The target is ADP-heptose synthase from Brevibacillus.

Target sequence: MSKPFVIEAIMLAIYGELMAPSQPVEYLIPASTIYELDEFIQSPEPIMPLAGDDQYVRKVMQEMSKFFSDPFNRKRLEKGLIAPWSKVPFTFPNGVTLTIVNGEDNAMWGEIFDPVETQLLLTSIRFEVPMITDQPDFQDRILEYVVPVQFYDVEDFEFALEQGISLKELQEP

Starting nanobody, numbered sequentially along the chain: QLQLVESGGGLVQAGGSMRLSCAASRNIIRYTLGWHRQAPGKQRELVAKIQAGVADYADSVKGRFTISRDNTKNTVYLQMNSLKVEDTAVYYCAAKFRHLRGPYWGQGTQVTVSS

Predicted complex (target, then binder):
């Protein structure tokens, strides 16, 4: 059974281990983070400290963007992402499923979280699925404002995959 | 691609107030915005940053400076009150996008506080 996690698209380019998991995995990816890839690809500012690593990550992002822009895949997304919280899965032979999610906005959270952060949180809450995030400031605000989500660093990914912890199991009254 | 243009700097007497503005060339809602300053002979230092609506300040300016943003105008502000001579510096606007290593920088605006 695939274990689900919420993640933004760019992390799959940065952390190659996420695309080579030890067990079947499903990534719930808010659609807005797919659209954001073009911003990263076009930016003159590096993502990685080493130029070779940065070039590689940009190449992977370009491949991801091309995959979702392919006419067949684009048509599936356009038809499948009409309703709020609709999902479109793309399953790969290595046991990875990329499931694109049509999330809703929450204007109240815009005082604490940006629109992408909001989509990640709302997706995690809606589907009761833990997140993976590498952004310390985001993690700190989740804790400070007591947002009811479970999240893992990438370093903890294989542990989280083995444990299969659901958001429901971690929530306290 | 993102352009940042500061304005509002100038000469002000100690104890006075001044408001800096930074206009961005595109939507800034996804950016962490900040003000840095560099005094003569010193390294550039963070003064204030705002991530969504959450602000953080350097100890030296807490209670005197307020950072704010207007996403509909693509503008970030620094309200500086109770100014001191040691606040004299070139002030730079910065905008950081998630996962990018470096921020985008403005060209800076001079603030001079006279005694």
């Amino acid at each position: 059974m695939s274990k689900p996690f919420v993640i933004e698209a760019i992390m799959l380019a940065i952390y190659g281990e996420l695309m080579a998991p030890s067990q079947p995995v499903e990534y719930l990816i808010p659609a807005s983070t797919i659209y954001e890839l073009d911003e990263f690809i076009q930016s003159p500012e590096p993502i990685m400290p080493l130029a070779g690593d940065d070039q590689y990550v940009r190449k992977v992002m370009q491949e991801m963007s091309k995959f979702f822009s392919d006419p067949f895949n684009r048509k599936r997304l356009e038809k499948g992402l009409i309703a709020p919280w609709s999902k479109v899965p793309f399953t790969f032979p290595n046991g990875v499923t990329l499931t694109i999610v049509n999330g809703e906005d929450n204007a109240m959270w815009g005082e604490i979280f940006d629109p992408v952060e909001t989509q990640l949180l709302l997706t995690s809450i809606r589907f009761e699925v833990p997140m993976i995030t590498d952004q310390p400031d985001f993690q700190d605000r989740i804790l400070e404002y007591v947002v009811p989500v479970q999240f893992y660093d990438v370093e903890d990914f294989e542990f989280a995959l083995e444990q299969g912890i659901s958001l429901k199991e971690l929530q306290e009254p | 691609q993102l352009q940042l243009v500061e304005s509002g700097g100038g000469l002000v007497q100690a104890g006075g107030s001044m408001r800096l503005s930074c206009a961005a060339s595109r939507n800034i809602i996804r950016y962490t915005l900040g003000w840095h300053r560099q005094a003569p002979g010193k390294q550039r230092e963070l003064v204030a940053k705002i991530q969504a609506g959450v602000a953080d300040y350097a100890d030296s300016v807490k209670g005197r400076f307020t950072i704010s943003r207007d996403n509909t105008k693509n503008t970030v502000y620094l309200q500086m009150n109770s100014l001191k001579v040691e606040d004299t510096a070139v002030y730079y606007c910065a905008a950081k996008f998630r996962h990018l290593r470096g921020p985008y920088w403005g060209q800076g605006t001079q603030v001079t506080v006279s005694s």

All structures and binding effects described here are computed, not measured in a laboratory.

Q: Against the starting nanobody, our template, is H99→G with G102→L a predicted gain, a loss, or neutral?

A: A large loss. In the template's CDR3 loop, H99 hydrogen-bonds to target E8 and Q135 and nestles against I10, I14 and F40, while the binder's G102 only grazes the target. Glycine removes the histidine side chain, but the design cannot be placed reliably, so the cause is uncertain.

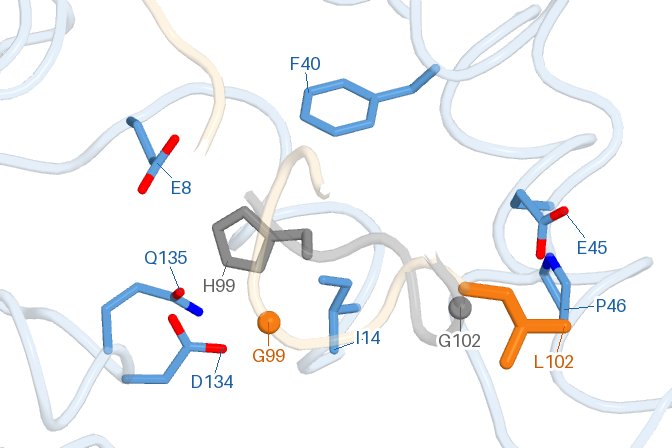
H99→G and G102→L on the template's pose, with old side chains gray, new ones orange, and target residues including E8, F40 and Q135 blue. In every panel, a dashed line is a polar contact in that particular model; the description keeps to bonds found in a majority of the models.

Q: Is H99→K with P103→K a predicted upgrade over the template?

A: No, it's a steep downgrade, with no dependable pose. Binder P103 merely brushes target E45, so suspicion falls on losing the well-connected histidine, although replacing proline could also loosen the loop.

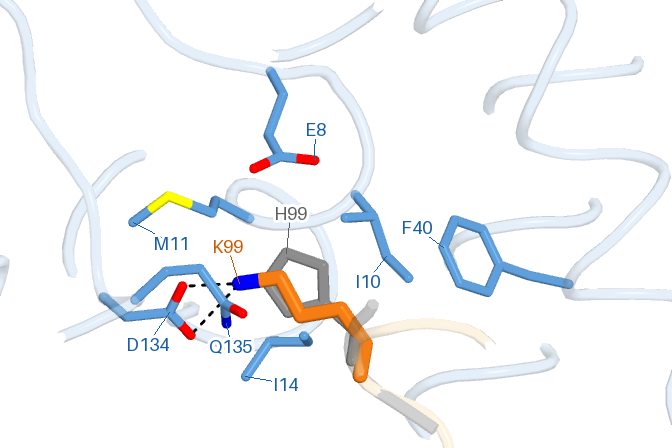
H99→K beside target E8, I10, I14, F40 and Q135.

Q: Quick check on A52→W with H99→N: gain, loss, or wash?

A: A predicted loss. In CDR2, A52 rests against target I112 and F113; tryptophan covers more surface and hydrogen-bonds to the backbone of G110 and F113. But binder N99 keeps none of histidine's contacts, and the nanobody shifts. Those losses may outweigh the added packing.

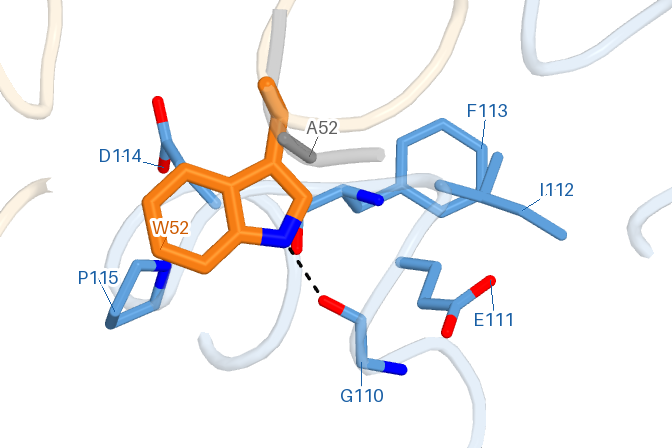
A52→W along target residues G110 to P115.

Q: How does predicted affinity change with Q51→W and G53→N?

A: It falls sharply. In the template, Q51 leans on target R141, and binder G53 shares a backbone hydrogen bond with target E111. The design has no trustworthy pose, so crowding by tryptophan is only a possibility.

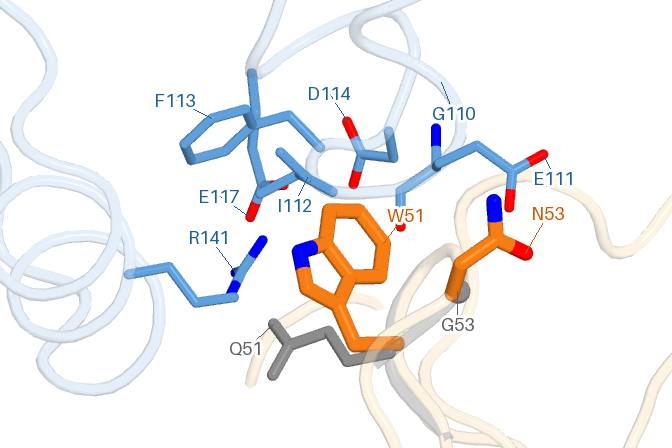
Q51→W and G53→N on the template's pose, near target E111, E117 and R141.

Q: In which direction does R30→K push predicted binding?

A: Far downward. In CDR1, R30 forms salt bridges with target E36 and E39. Lysine keeps the positive charge, yet no reliable pose emerges. The contacts do not explain so large an effect.

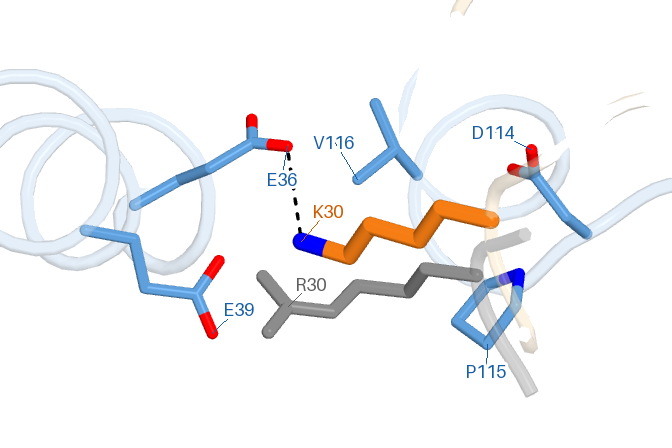
R30→K near target E36, E39 and V116.

Q: Rank A52→L with R98→N against the template: which is predicted to bind more strongly?

A: The template, by far. Binder R98 pairs with target E8, E36 and D114, whose charge neutral asparagine cannot offset. Leucine also adds bulk beside target I112 and F113. Without a convincing pose, either could be responsible.

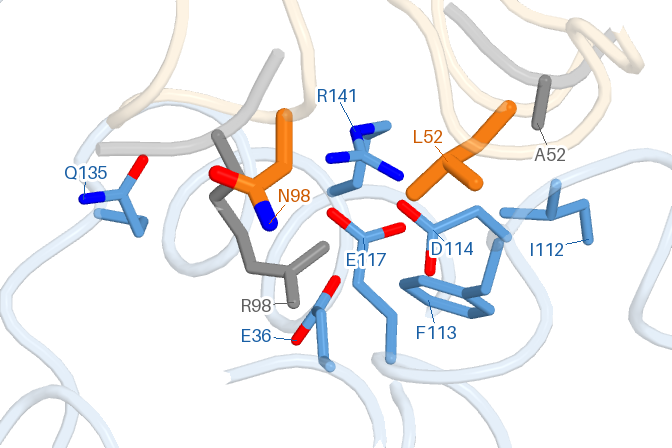
R98→N and A52→L on the template's pose, near target E36, I112, F113 and D114.

Q: Would you label Q51→H a predicted gain, a loss, or neutral?

A: A gain, and this design becomes the template. Histidine keeps glutamine's contact with target R141 and adds hydrogen bonds to D114 and E117. Its ring nitrogens plausibly suit this acidic patch. The nanobody also shifts: its R30 gains salt bridges to target E8 and D114, while its R26 and Y31 lose their bonds to target E39.

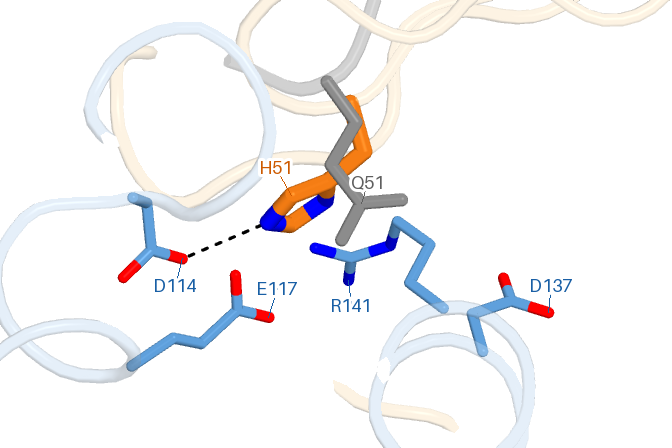
Q51→H among target D114, E117, D137 and R141.

Q: Is R30→Y with H51→N an upgrade for predicted binding?

A: No, it's a major downgrade, and the placement is unresolved. The design gives up both the arginine that pairs with target E8, E36 and D114 and the histidine that bonds to D114 and E117. Their costs cannot be separated here.

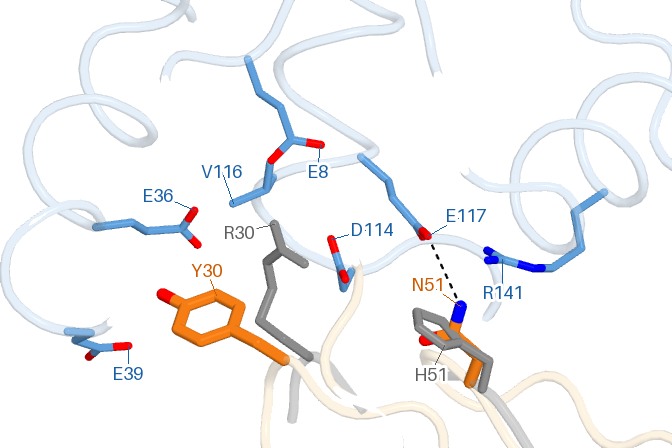
R30→Y and H51→N near target E8, E36, D114 and E117.

Q: A52→K with G53→S: gain, loss, or wash?

A: A heavy predicted loss. The template's two small residues lie against target E111, I112 and F113. Lysine's charge may sit poorly by the hydrophobic pair, but there is no credible pose to confirm that.

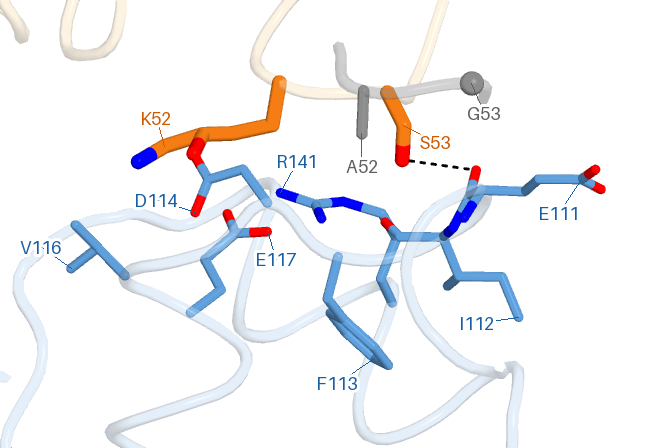
A52→K and G53→S beside target E111, I112 and F113.

Q: What happens to predicted affinity with F97→R and R101→Q?

A: It rises, and both substitutions join the template. Phenylalanine touches only target F40; arginine keeps that contact and adds salt bridges to E36 and E39. Binder Q101 retains the packing against target P46, I47 and M48, adds P49, and hydrogen-bonds to the backbone of P46 and I47. Both look well matched to their surroundings, but the pose shifts and neither can take sole credit.

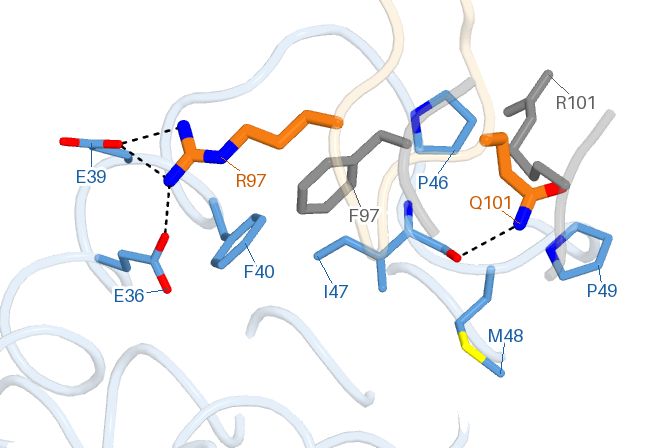
F97→R and R101→Q with target E36, E39, F40 and P46 to P49.

Q: Which way do R98→T and L100→D push predicted binding?

A: Steeply downward. Binder R98's salt bridges to target D114 and E117 disappear, and aspartate finds no stable partner where leucine touched target F40 and S43. The nanobody docks differently. Removing a positive charge and adding a negative one probably suits this acidic surface poorly.

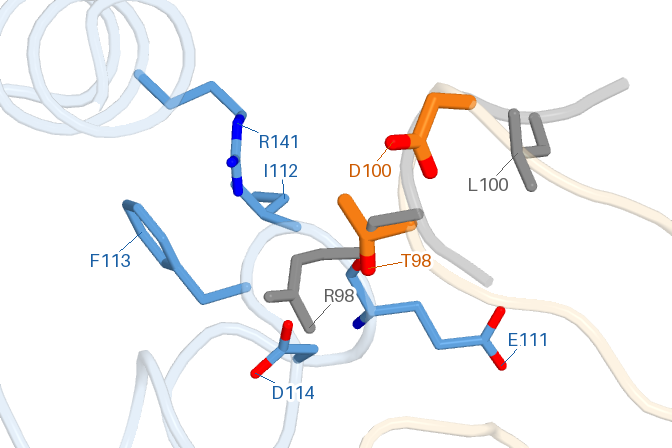
R98→T and L100→D, with the template laid onto the new pose, near target E111, D114 and R141.

Q: Which is predicted to bind more strongly, the template or R30→F with G53→I?

A: Neither; they look equivalent, and the template stays. Phenylalanine trades salt bridges with target E36 and E39 for packing against D114, P115 and V116. Isoleucine keeps the backbone bond to target E111 and adds packing there. These contacts may compensate, so binder position 30 need not be charged in this setting.

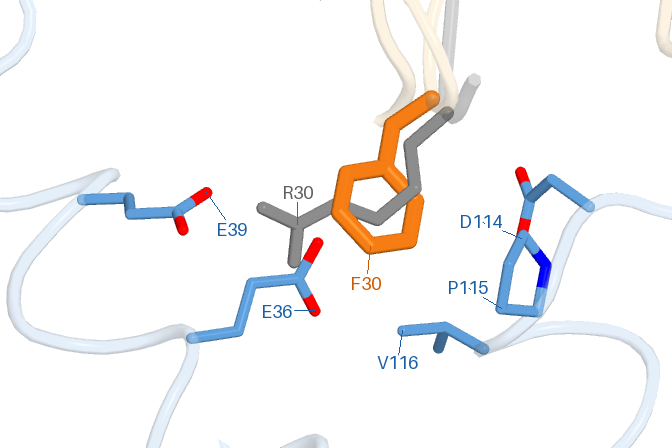
R30→F near target E36, E39, P115 and V116.

Q: Is K49→L with H99→F a predicted gain, a loss, or neutral?

A: A large loss. Binder K49 hardly reaches target D137, and leucine makes no lasting contact. Phenylalanine cannot reproduce histidine's hydrogen bonds to target E8 and Q135, and lies against D114 and P115 in a shifted pose. That seems the likelier cause.

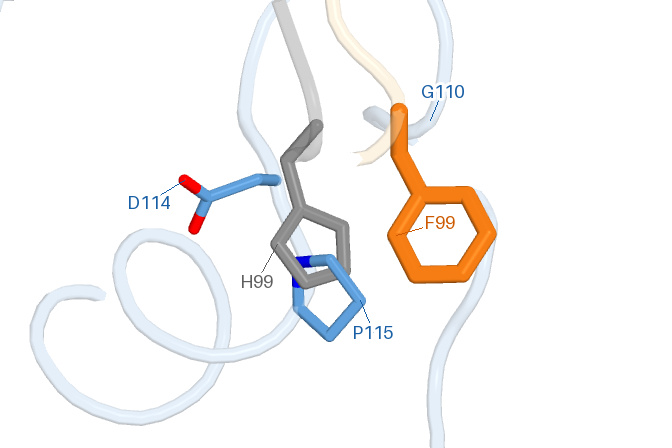
H99→F, with the template laid onto the new pose, near target G110, D114 and P115.

Q: Is H51→N alone a predicted upgrade?

A: No, it's a downgrade. The template's histidine both packs against and hydrogen-bonds to target D114, E117 and R141, whereas asparagine only skims the area. Polarity alone appears insufficient; the ring's reach and shape probably matter.

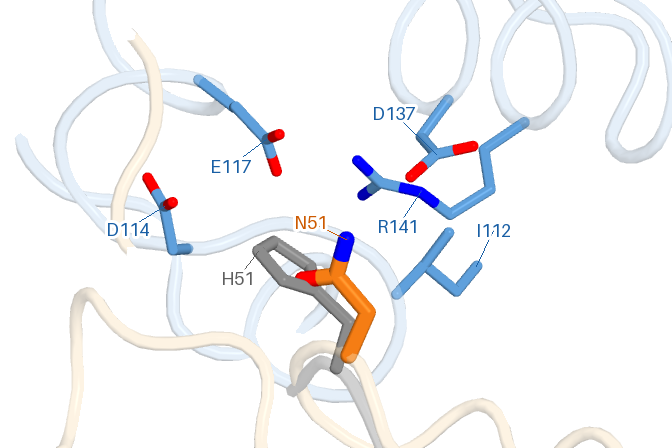
H51→N among target D114, E117 and R141.

Q: Quick check on A52→S with G53→R: gain, loss, or wash?

A: A predicted wash, so neither is kept. Serine adds hydrogen bonds to the backbone of target G110 and E111, and arginine forms a salt bridge with E111. Meanwhile binder H51 loses some contacts and V54 leaves target Y145, which may cancel the benefit.

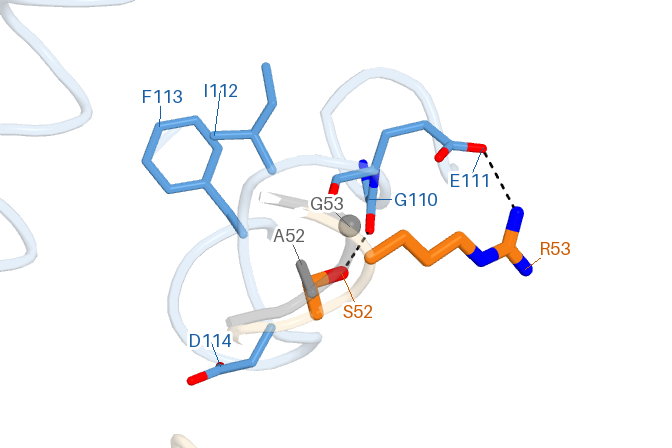
A52→S and G53→R along target residues G110 to D114.

Q: How does predicted affinity respond to Q101→N with Y104→S?

A: It holds about steady, and the template is unchanged. The shorter asparagine loses contact with target I47, M48 and P49 but keeps the backbone bond to P46. Serine replaces tyrosine's packing against target E45 with a hydrogen bond. This part of CDR3 seems tolerant.

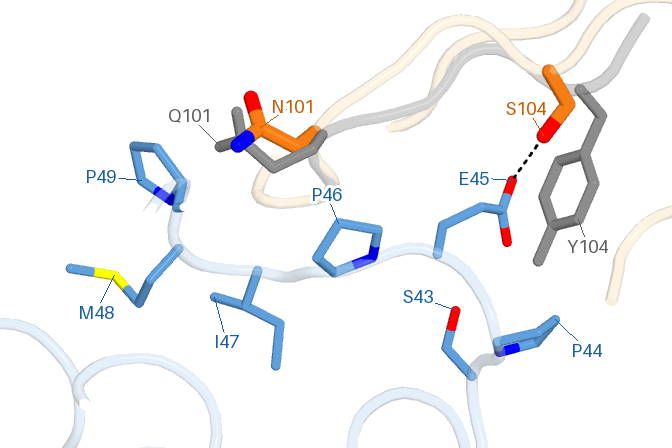
Q101→N and Y104→S along target residues S43 to P49.

Q: In which direction do G53→E and R98→N push predicted binding?

A: Sharply downward. Glutamate keeps the backbone bond to target E111, though it brings like charges together. Asparagine forfeits arginine's salt bridges to target D114 and E117 and only brushes Q135, which is probably the greater cost.

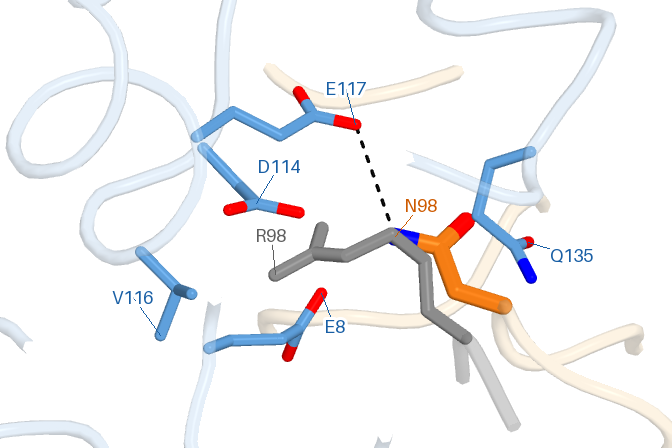
R98→N near target E8, D114, E117 and Q135.

Q: Rank G53→R with G102→N against the template: which is predicted to bind more strongly?

A: The new design appears stronger, and both substitutions are kept. Arginine preserves the backbone bond to target E111 and rests against that residue, while asparagine hydrogen-bonds to target E45, which glycine scarcely reaches. The gain comes despite binder H51 losing its bond to target D114 and binder V54 leaving target Y145. Since G53→R with A52→S is neutral, binder N102 may be the difference, but it is never tested alone.

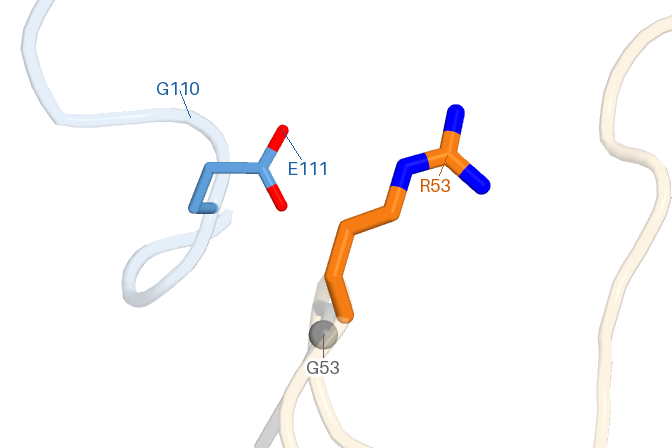
G53→R beside target G110 and E111.

The best design overall carries Q51→H, G53→R, F97→R, R101→Q and G102→N. It is predicted to bind far better than the start, with a confidently modelled interface.

Final sequence: QLQLVESGGGLVQAGGSMRLSCAASRNIIRYTLGWHRQAPGKQRELVAKIHARVADYADSVKGRFTISRDNTKNTVYLQMNSLKVEDTAVYYCAAKRRHLQNPYWGQGTQVTVSS

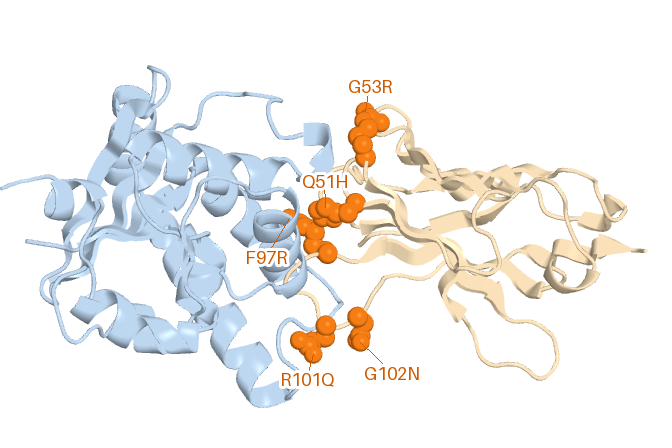
The final complex, with the target pale blue, the binder pale orange and the substituted side chains as orange spheres.

The predictions favor a binder that meets this acidic surface with arginines and polar rings. In CDR3, binder R97 pairs with target E36 and E39, binder R98 with target E8, D114 and E117, and binder H99 combines hydrogen bonding with hydrophobic packing. In CDR2, H51 outperforms both glutamine and asparagine. Amides at binder positions 101 and 102 suit the target's E45 to P49 loop, while binder position 53 can accept larger side chains with its backbone bond intact.

They disfavor replacing binder R98 or H99, although those changes are only tested in pairs. Lysine at binder position 30 is also best avoided, and every design with a bulky residue at 52 or a new acidic side chain fares worse.